Fitting a minibinder to an acyl-CoA thioesterase

The site on this acyl-CoA thioesterase posed a mixed chemical problem. Oily side chains lay among charged ones and exposed backbone, so a binder had to cover the nonpolar patches without stranding polar groups that had given up their water. All structures here were computed, and each verdict came from a prediction about the interface, with no affinity measured.

Target sequence: MMKKSMKESQICIGNLMEPQQANVSGNVHGGEIMKLMDNTAGIVAHRHARSNTVTARVDGLEFIKPIHIGNLVTFEGRLTYVGRSSMEVLVKVYVEDLEIENSKKLALTGYFTMVALDEKGGPKEVPQLLPETPEEERLFSEGKKRYLSRKKN

Starting binder: DELEKKIEKVEKKFAKKLEKLLEKLKDNPELAKKLEKYAKKGKAFVPKKADTFEEIEVFGDLSIAIMEFLADIWQVKNQ

Computed backbone of the complex, before any changes:
């Protein structure tokens, strides 16, 4: 049975927020941020499953700081738990003013449940997740609790 | 006021996205009814028995649309 570490699929992606990523009223579009978060989660899930994946749900969305045009926005994605065909990805979004030293701050977090698909479009079994550090063990334990809580619904 | 108009634009955008999702389900009225029910709750929520690919994908799309709406509202209120 194949096992993979959280590090094997983890990714960090930067995006400089530009005017075309704002809506027509000039506001930075929260939907653009969500699309980038979803893309990040998809990459992590794809790397782990090595097959197509779809987003089944988004949970635990926490808004901390607003995001403005001109910010560097960094998306960090990592697995926290896997079920049989499902994978939970924690996406953290950081904002930074490139002109200010040590200005990087957490702006948004969310948990994405991804489902791996085979070539026929049905659920595909994914490798087990192997936590390697105390922090990773904590993330895995907390992810398991969320997974079990979701199954009761 | 200006904030109220921005919120209305975000609400109309969400309504359009929901309409598009329901249109994809025109041949599956039971799933369309289910989707509309969960959209009114305003929570990104996959039913316990969403076992088919179509159900998983559709409720995933709804979850994203709801989260995009919440993110848009947050940004409008905090800019």
């Amino acid at each position: 049975m194949m096992k993979k570490s959280m590090k094997e699929s983890q990714i960090c992606i930067g995006n400089l927020m530009e005017p075309q990523q704002a809506n027509v009223s000039g506001n930075v579009h929260g939907g653009e941020i969500m699309k980038l978060m979803d893309n990040t989660a998809g990459i992590v899930a794809h790397r782990h499953a090595r097959s197509n994946t779809v987003t089944a749900r988004v949970d635990g969305l926490e808004f901390i700081k607003p995001i403005h045009i001109g910010n560097l926005v960094t998306f960090e994605g990592r697995l926290t738990y896997v079920g049989r065909s499902s994978m939970e990805v924690l996406v953290k979004v950081y904002v930074e003013d490139l002109e200010i030293e040590n200005s990087k701050k957490l702006a948004l977090t969310g948990y994405f449940t991804m489902v791996a698909l085979d070539e026929k479009g049905g659920p595909k079994e994914v490798p087990q997740l192997l936590p390697e550090t105390p922090e990773e063990e904590r993330l895995f334990s907390e992810g398991k609790k969320r997974y079990l809580s979701r199954k009761k619904n | 006021d200006e904030l109220e108009k921005k919120i209305e634009k975000v609400e109309k955008k969400f309504a359009k996205k929901l309409e598009k999702l329901l249109e994809k389900l025109k041949d599956n009225p039971e799933l369309a009814k289910k989707l509309e029910k969960y959209a009114k709750k305003g929570k990104a929520f996959v039913p316990k028995k969403a076992d088919t690919f179509e159900e998983i994908e559709v409720f995933g799309d709804l979850s994203i649309a709801i989260m995009e709406f919440l993110a848009d509202i947050w940004q409008v209120k905090n800019q």

The 79-residue binder met the target mainly through its third helix. Each round changed the parent, meaning the best design up to that point.

Round 1. Met67Ile changed a binder residue in the third helix that lay against the target's Met34, Val58 and Leu61. The variant came out behind in the prediction and was dropped. It could not be placed reliably on the target, so there were no contacts to read. Isoleucine branches right beside the backbone, which may have been awkward here.

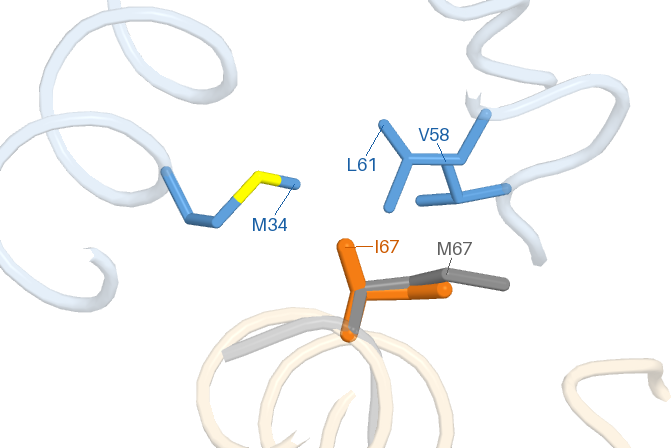
Met67Ile near the target's Met34, Val58 and Leu61, with the old side chain gray, the new one orange and target residues blue. Here and below, any dashes link polar atoms that lie close in one sampled model; the text counts only contacts that most of the models share.

Round 2. Ala71Phe, one turn along, replaced a methyl group touching the target's Gly30 and Phe63. Computed binding went up sharply, and this became the parent. The ring kept those neighbors and reached the target's Ile33, Ile67 and Leu108, apparently filling a hydrophobic pocket that alanine had left vacant. That seemed to outweigh losses nearby, including a hydrogen bond from the binder's Asp72 to the target's Gly31 backbone.

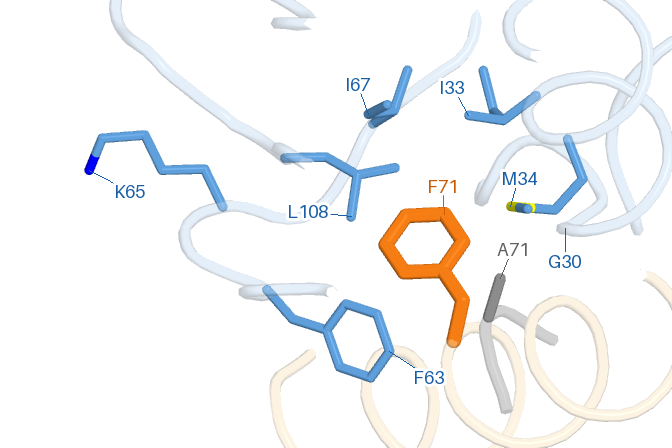
Ala71Phe among the target's Gly30, Ile33, Phe63, Ile67 and Leu108.

Round 3. Phe45Trp altered a binder loop residue that only grazed the target's Arg57. Predicted binding held about level, so the parent stayed. Tryptophan merely brushed the target's Asn153, suggesting that neither ring was buried enough to matter.

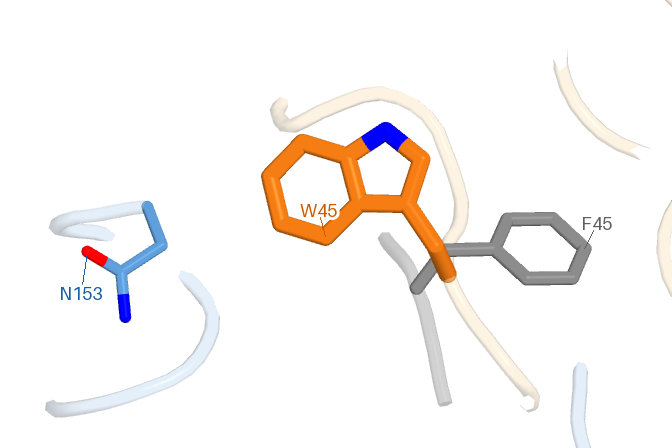
Phe45Trp beside the target's Asn153.

Round 4. Met67Ala shortened the binder side chain lying against the target's Met34, Val58 and Leu61. The result was a better predicted binder and became the parent. Alanine still touched Met34 and Leu61 but no longer reached Val58. A small, helix-friendly residue may have let the helix settle more comfortably than either methionine or isoleucine had.

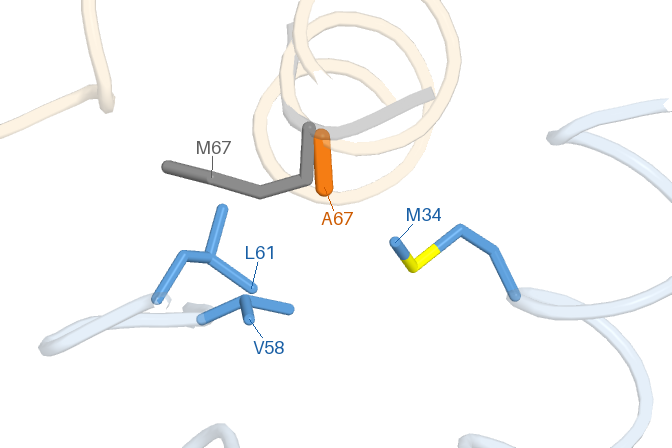
Met67Ala with the target's Met34, Val58 and Leu61.

Round 5. Lys6Ala, in the binder's first helix, removed a side chain hydrogen-bonded to the target's Ser25. Computed binding scarcely moved, and lysine was retained. Alanine made no lasting contact, so the bond was probably worth little, as is common when water can take its place.

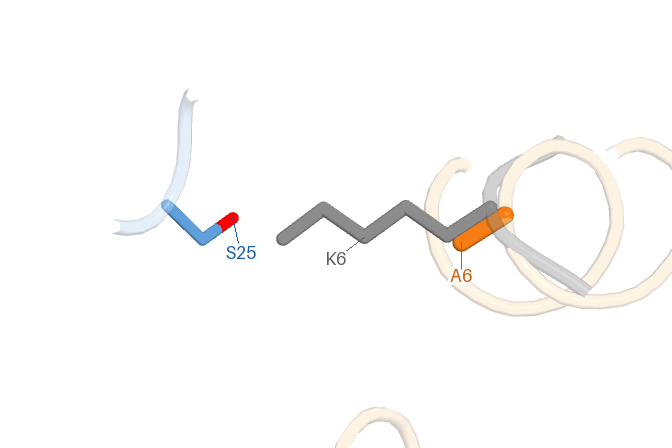
Lys6Ala near the target's Ser25.

Round 6. Val46Thr swapped a methyl for a hydroxyl at a binder loop position by then in only faint contact with the target's Arg57. The mutation was expected to enhance affinity and was carried forward. Threonine just skimmed the target's Ala56 and Arg57, so the contacts did not explain the gain.

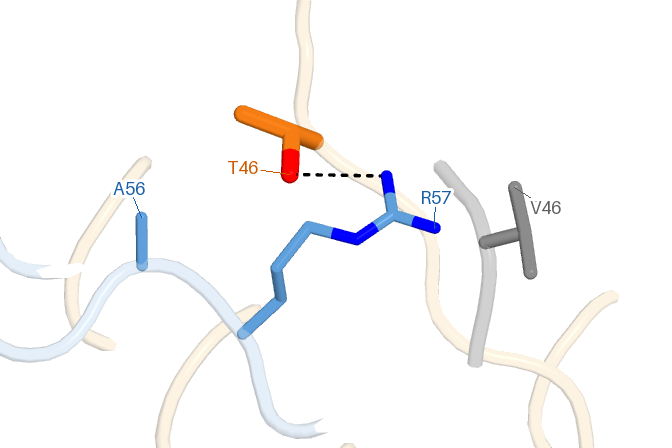
Val46Thr near the target's Ala56 and Arg57, with the old binder laid onto the new pose.

Round 7. Ile64Leu moved the branch point of a third-helix side chain resting on the target's Asp38 and Thr55. The prediction was roughly a tie, and the parent stood. Leucine kept Asp38 and traded Thr55 for the target's Phe112, so either shape seemed to serve.

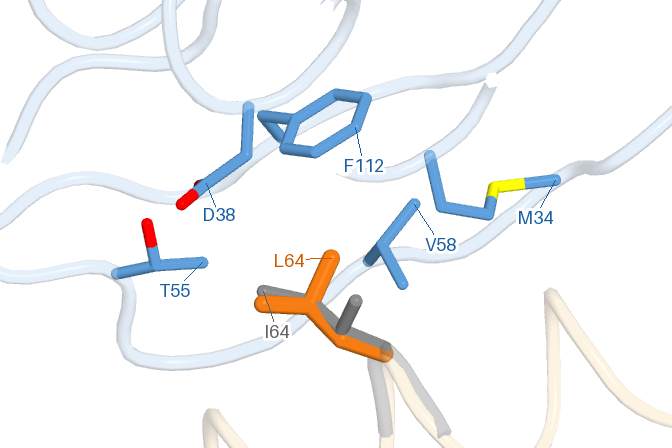
Ile64Leu with the target's Asp38, Thr55 and Phe112.

Round 8. Glu68Ala took the charge from a binder residue lying over the target's Gly30, Gly31 and Met34. By the model, the variant was about as likely to bind, and it was not adopted. Alanine still met Gly30 and Met34, which implied that the carboxylate added little.

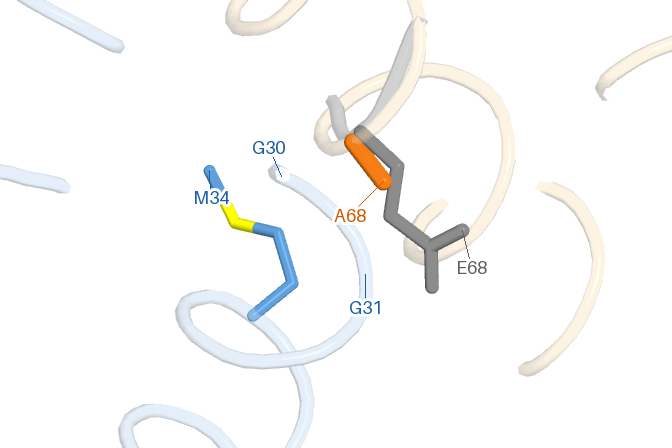
Glu68Ala over the target's Gly30, Gly31 and Met34.

Round 9. Trp74Met replaced a third-helix ring that spanned the target's Phe63, Ile64, Lys65 and Pro66. Computed binding went down, so tryptophan stayed. Of that stretch, methionine reached only Phe63. A narrow, flexible chain presumably could not cover the loop as a broad, flat ring did.

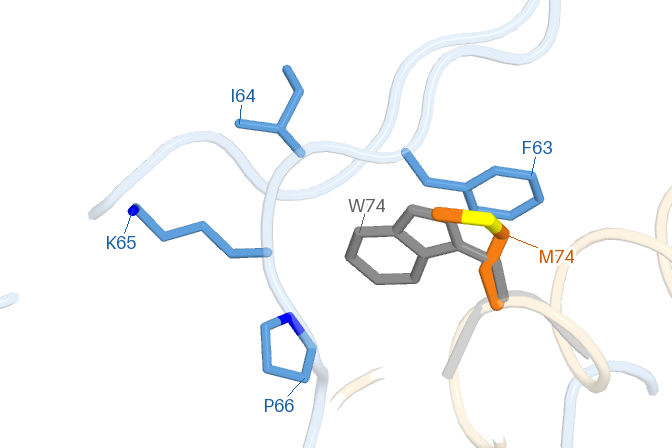
Trp74Met along the target's loop from Phe63 to Pro66.

Round 10. Ala67Met restored the binder's original residue where alanine touched the target's Met34 and Leu61. This was a poorer predicted binder and was set aside. Methionine regained the target's Val58 to no benefit. The preference for alanine had now appeared in both directions, suggesting that a close fit counted for more here than extra reach.

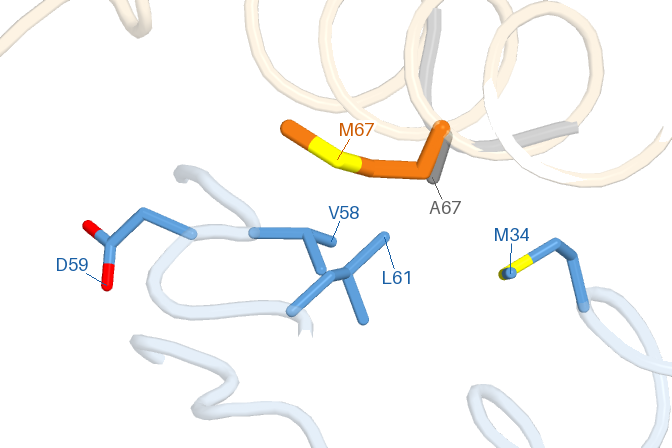
Ala67Met with the target's Met34, Val58 and Leu61.

Round 11. Glu68Pro returned to the third-helix position over the target's Gly30, Gly31 and Met34. By the model, this variant was far less likely to bind, and it was discarded. No dependable bound arrangement emerged. Since alanine had been tolerated, the likely cause was proline itself, which lacks the amide hydrogen a helix needs and tends to kink it.

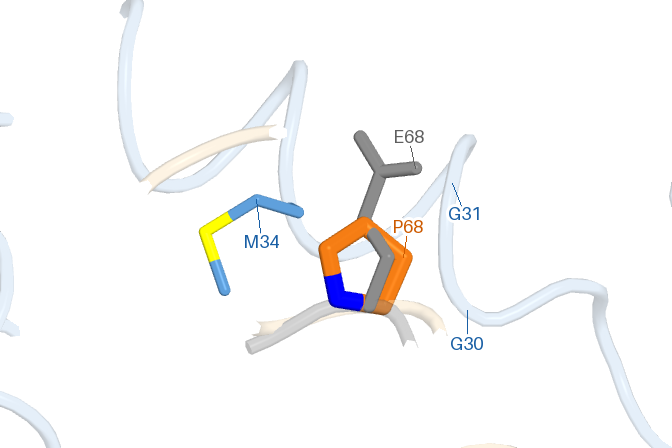
Glu68Pro near the target's Gly30, Gly31 and Met34.

Round 12. Glu57Trp changed a residue early in the third helix that leaned on the target's Val54. It was expected to reduce affinity, so glutamate remained. Tryptophan touched the same valine and found no new partner. The contacts left the loss unexplained, though a large ring with nowhere to bury itself may have contributed.

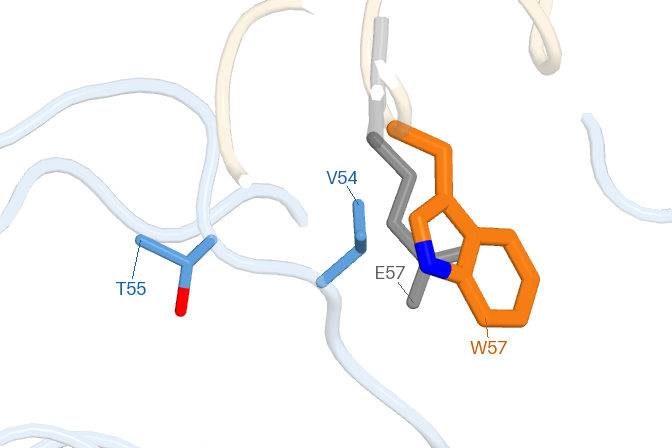
Glu57Trp beside the target's Val54 and Thr55.

Round 13. Gln75Trp replaced a binder amide that touched the target's Asn27 and Pro66 and hydrogen-bonded to the backbone of its Val28 and Ile67. In the prediction it fell behind the parent, which was kept. The ring held on to Asn27 and Pro66 and added the target's His68, but those hydrogen bonds vanished. Glutamine can both donate and accept, and added packing probably could not make up for that.

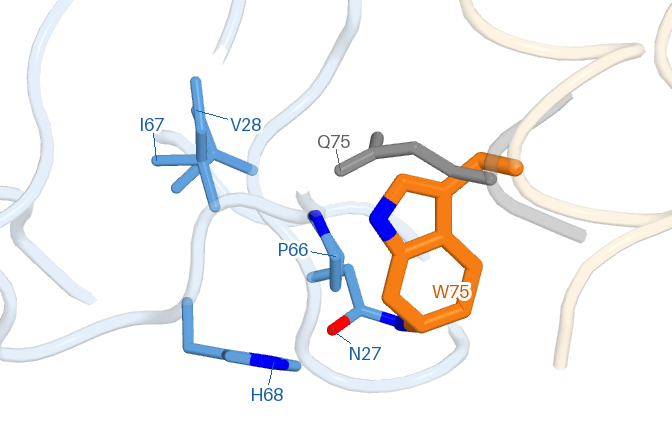
Gln75Trp among the target's Asn27, Val28, Pro66, Ile67 and His68.

Round 14. Ser63Tyr enlarged a third-helix residue that sat against the target's Arg57 and hydrogen-bonded to its Val58 backbone. Computed binding dropped, and serine was retained. Tyrosine lay against both residues without making the bond, and the binder's Ala44 lost touch with Arg57. The ring may have been too bulky so near the target's strand.

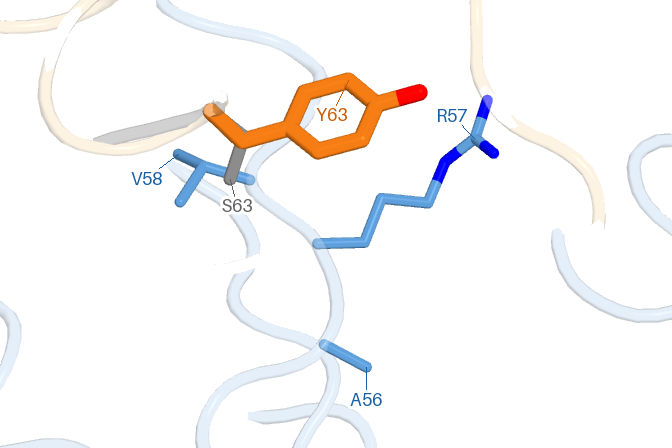
Ser63Tyr against the target's Ala56, Arg57 and Val58.

Round 15. Asn78Leu changed a residue in the binder's tail that hardly reached the target's Pro66. Expected affinity was essentially unchanged, as was the parent. Leucine did settle onto Pro66, but a contact on so peripheral and probably mobile a segment seemed to add little.

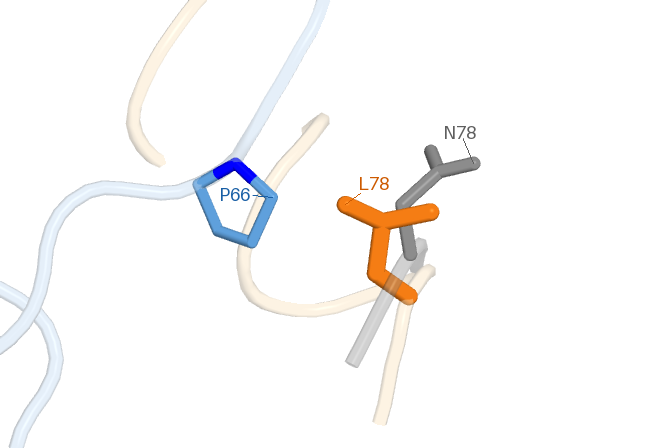
Asn78Leu beside the target's Pro66.

Round 16. Ser63Asn put a somewhat larger polar group in place of the binder serine that touched the target's Arg57 and bonded to its Val58 backbone. The variant was less likely to bind, by the model, and was dropped. Asparagine preserved the hydrogen bond and pressed on both residues, yet the binder's Ala44 again lost Arg57. The bond alone was evidently not enough, which pointed to size.

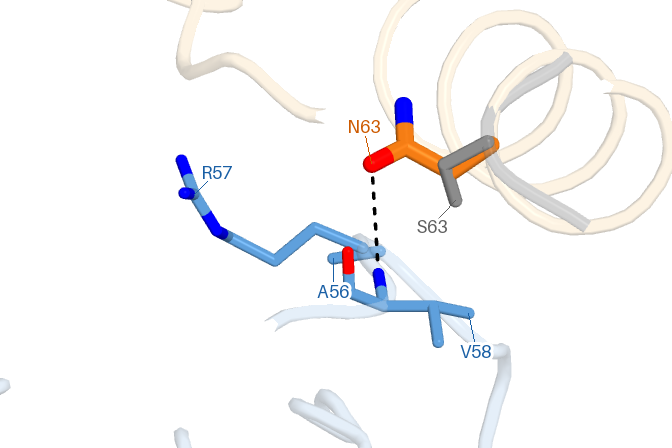
Ser63Asn with the target's Ala56, Arg57 and Val58.

Round 17. Ser63Arg placed a long, positive side chain at that same binder position, where serine met the target's Arg57 and Val58 backbone. It came out far behind in the prediction and was rejected. Arginine kept the backbone bond and formed a salt bridge with the target's Asp59, but brought its charge close to Arg57. The binder's Ala44 lost Arg57, and its Ala67 lost the target's Leu61. Repulsion probably compounded the crowding suspected with tyrosine and asparagine.

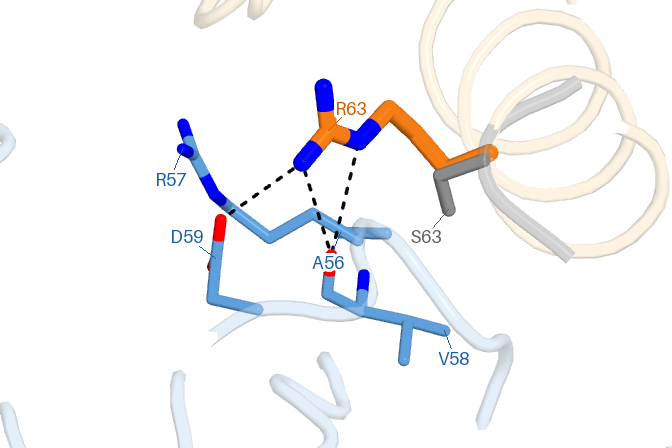
Ser63Arg beside the target's Arg57, Val58 and Asp59.

The best design overall was Val46Thr/Met67Ala/Ala71Phe, a far better predicted binder than the start, with a confidently modelled interface.

Final binder: DELEKKIEKVEKKFAKKLEKLLEKLKDNPELAKKLEKYAKKGKAFTPKKADTFEEIEVFGDLSIAIAEFLFDIWQVKNQ

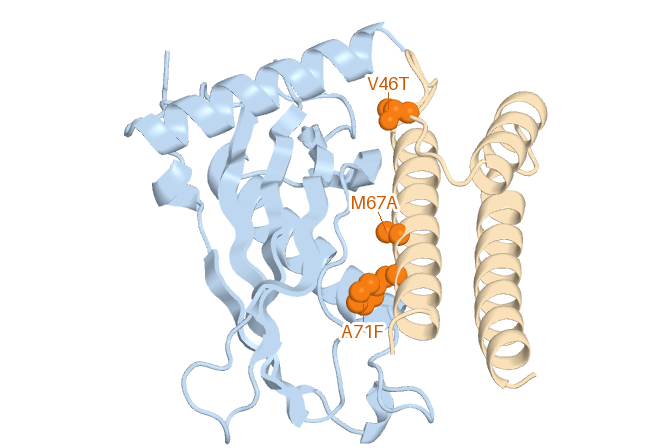
The whole final complex, with the target pale blue, the binder pale orange and side chains that differ from the start as orange spheres.

What the predictions favored was an unbroken third helix with large and small side chains in particular places. They favored aromatic rings at binder positions 71 and 74: phenylalanine in the pocket lined by the target's Ile33, Met34, Phe63, Ile67 and Leu108, and tryptophan across its loop from Phe63 to Pro66. Small residues did best at binder positions 63 and 67, with serine bonding to the target's Val58 backbone and alanine facing its Met34 and Leu61. The binder's Gln75 supplied hydrogen bonds to loop backbone, and its Gly60, never varied, made a backbone bond with the target's Ala56. Threonine was preferred to valine at binder position 46, for unclear reasons, while positions 6, 45, 64 and 78 tolerated the swaps tried.

The predictions argued against proline at binder position 68, although alanine was acceptable there, and against tryptophan at 57 or 75. They also disfavored extra bulk at 63 or 67, above all a long, positive side chain at 63 beside the target's Arg57.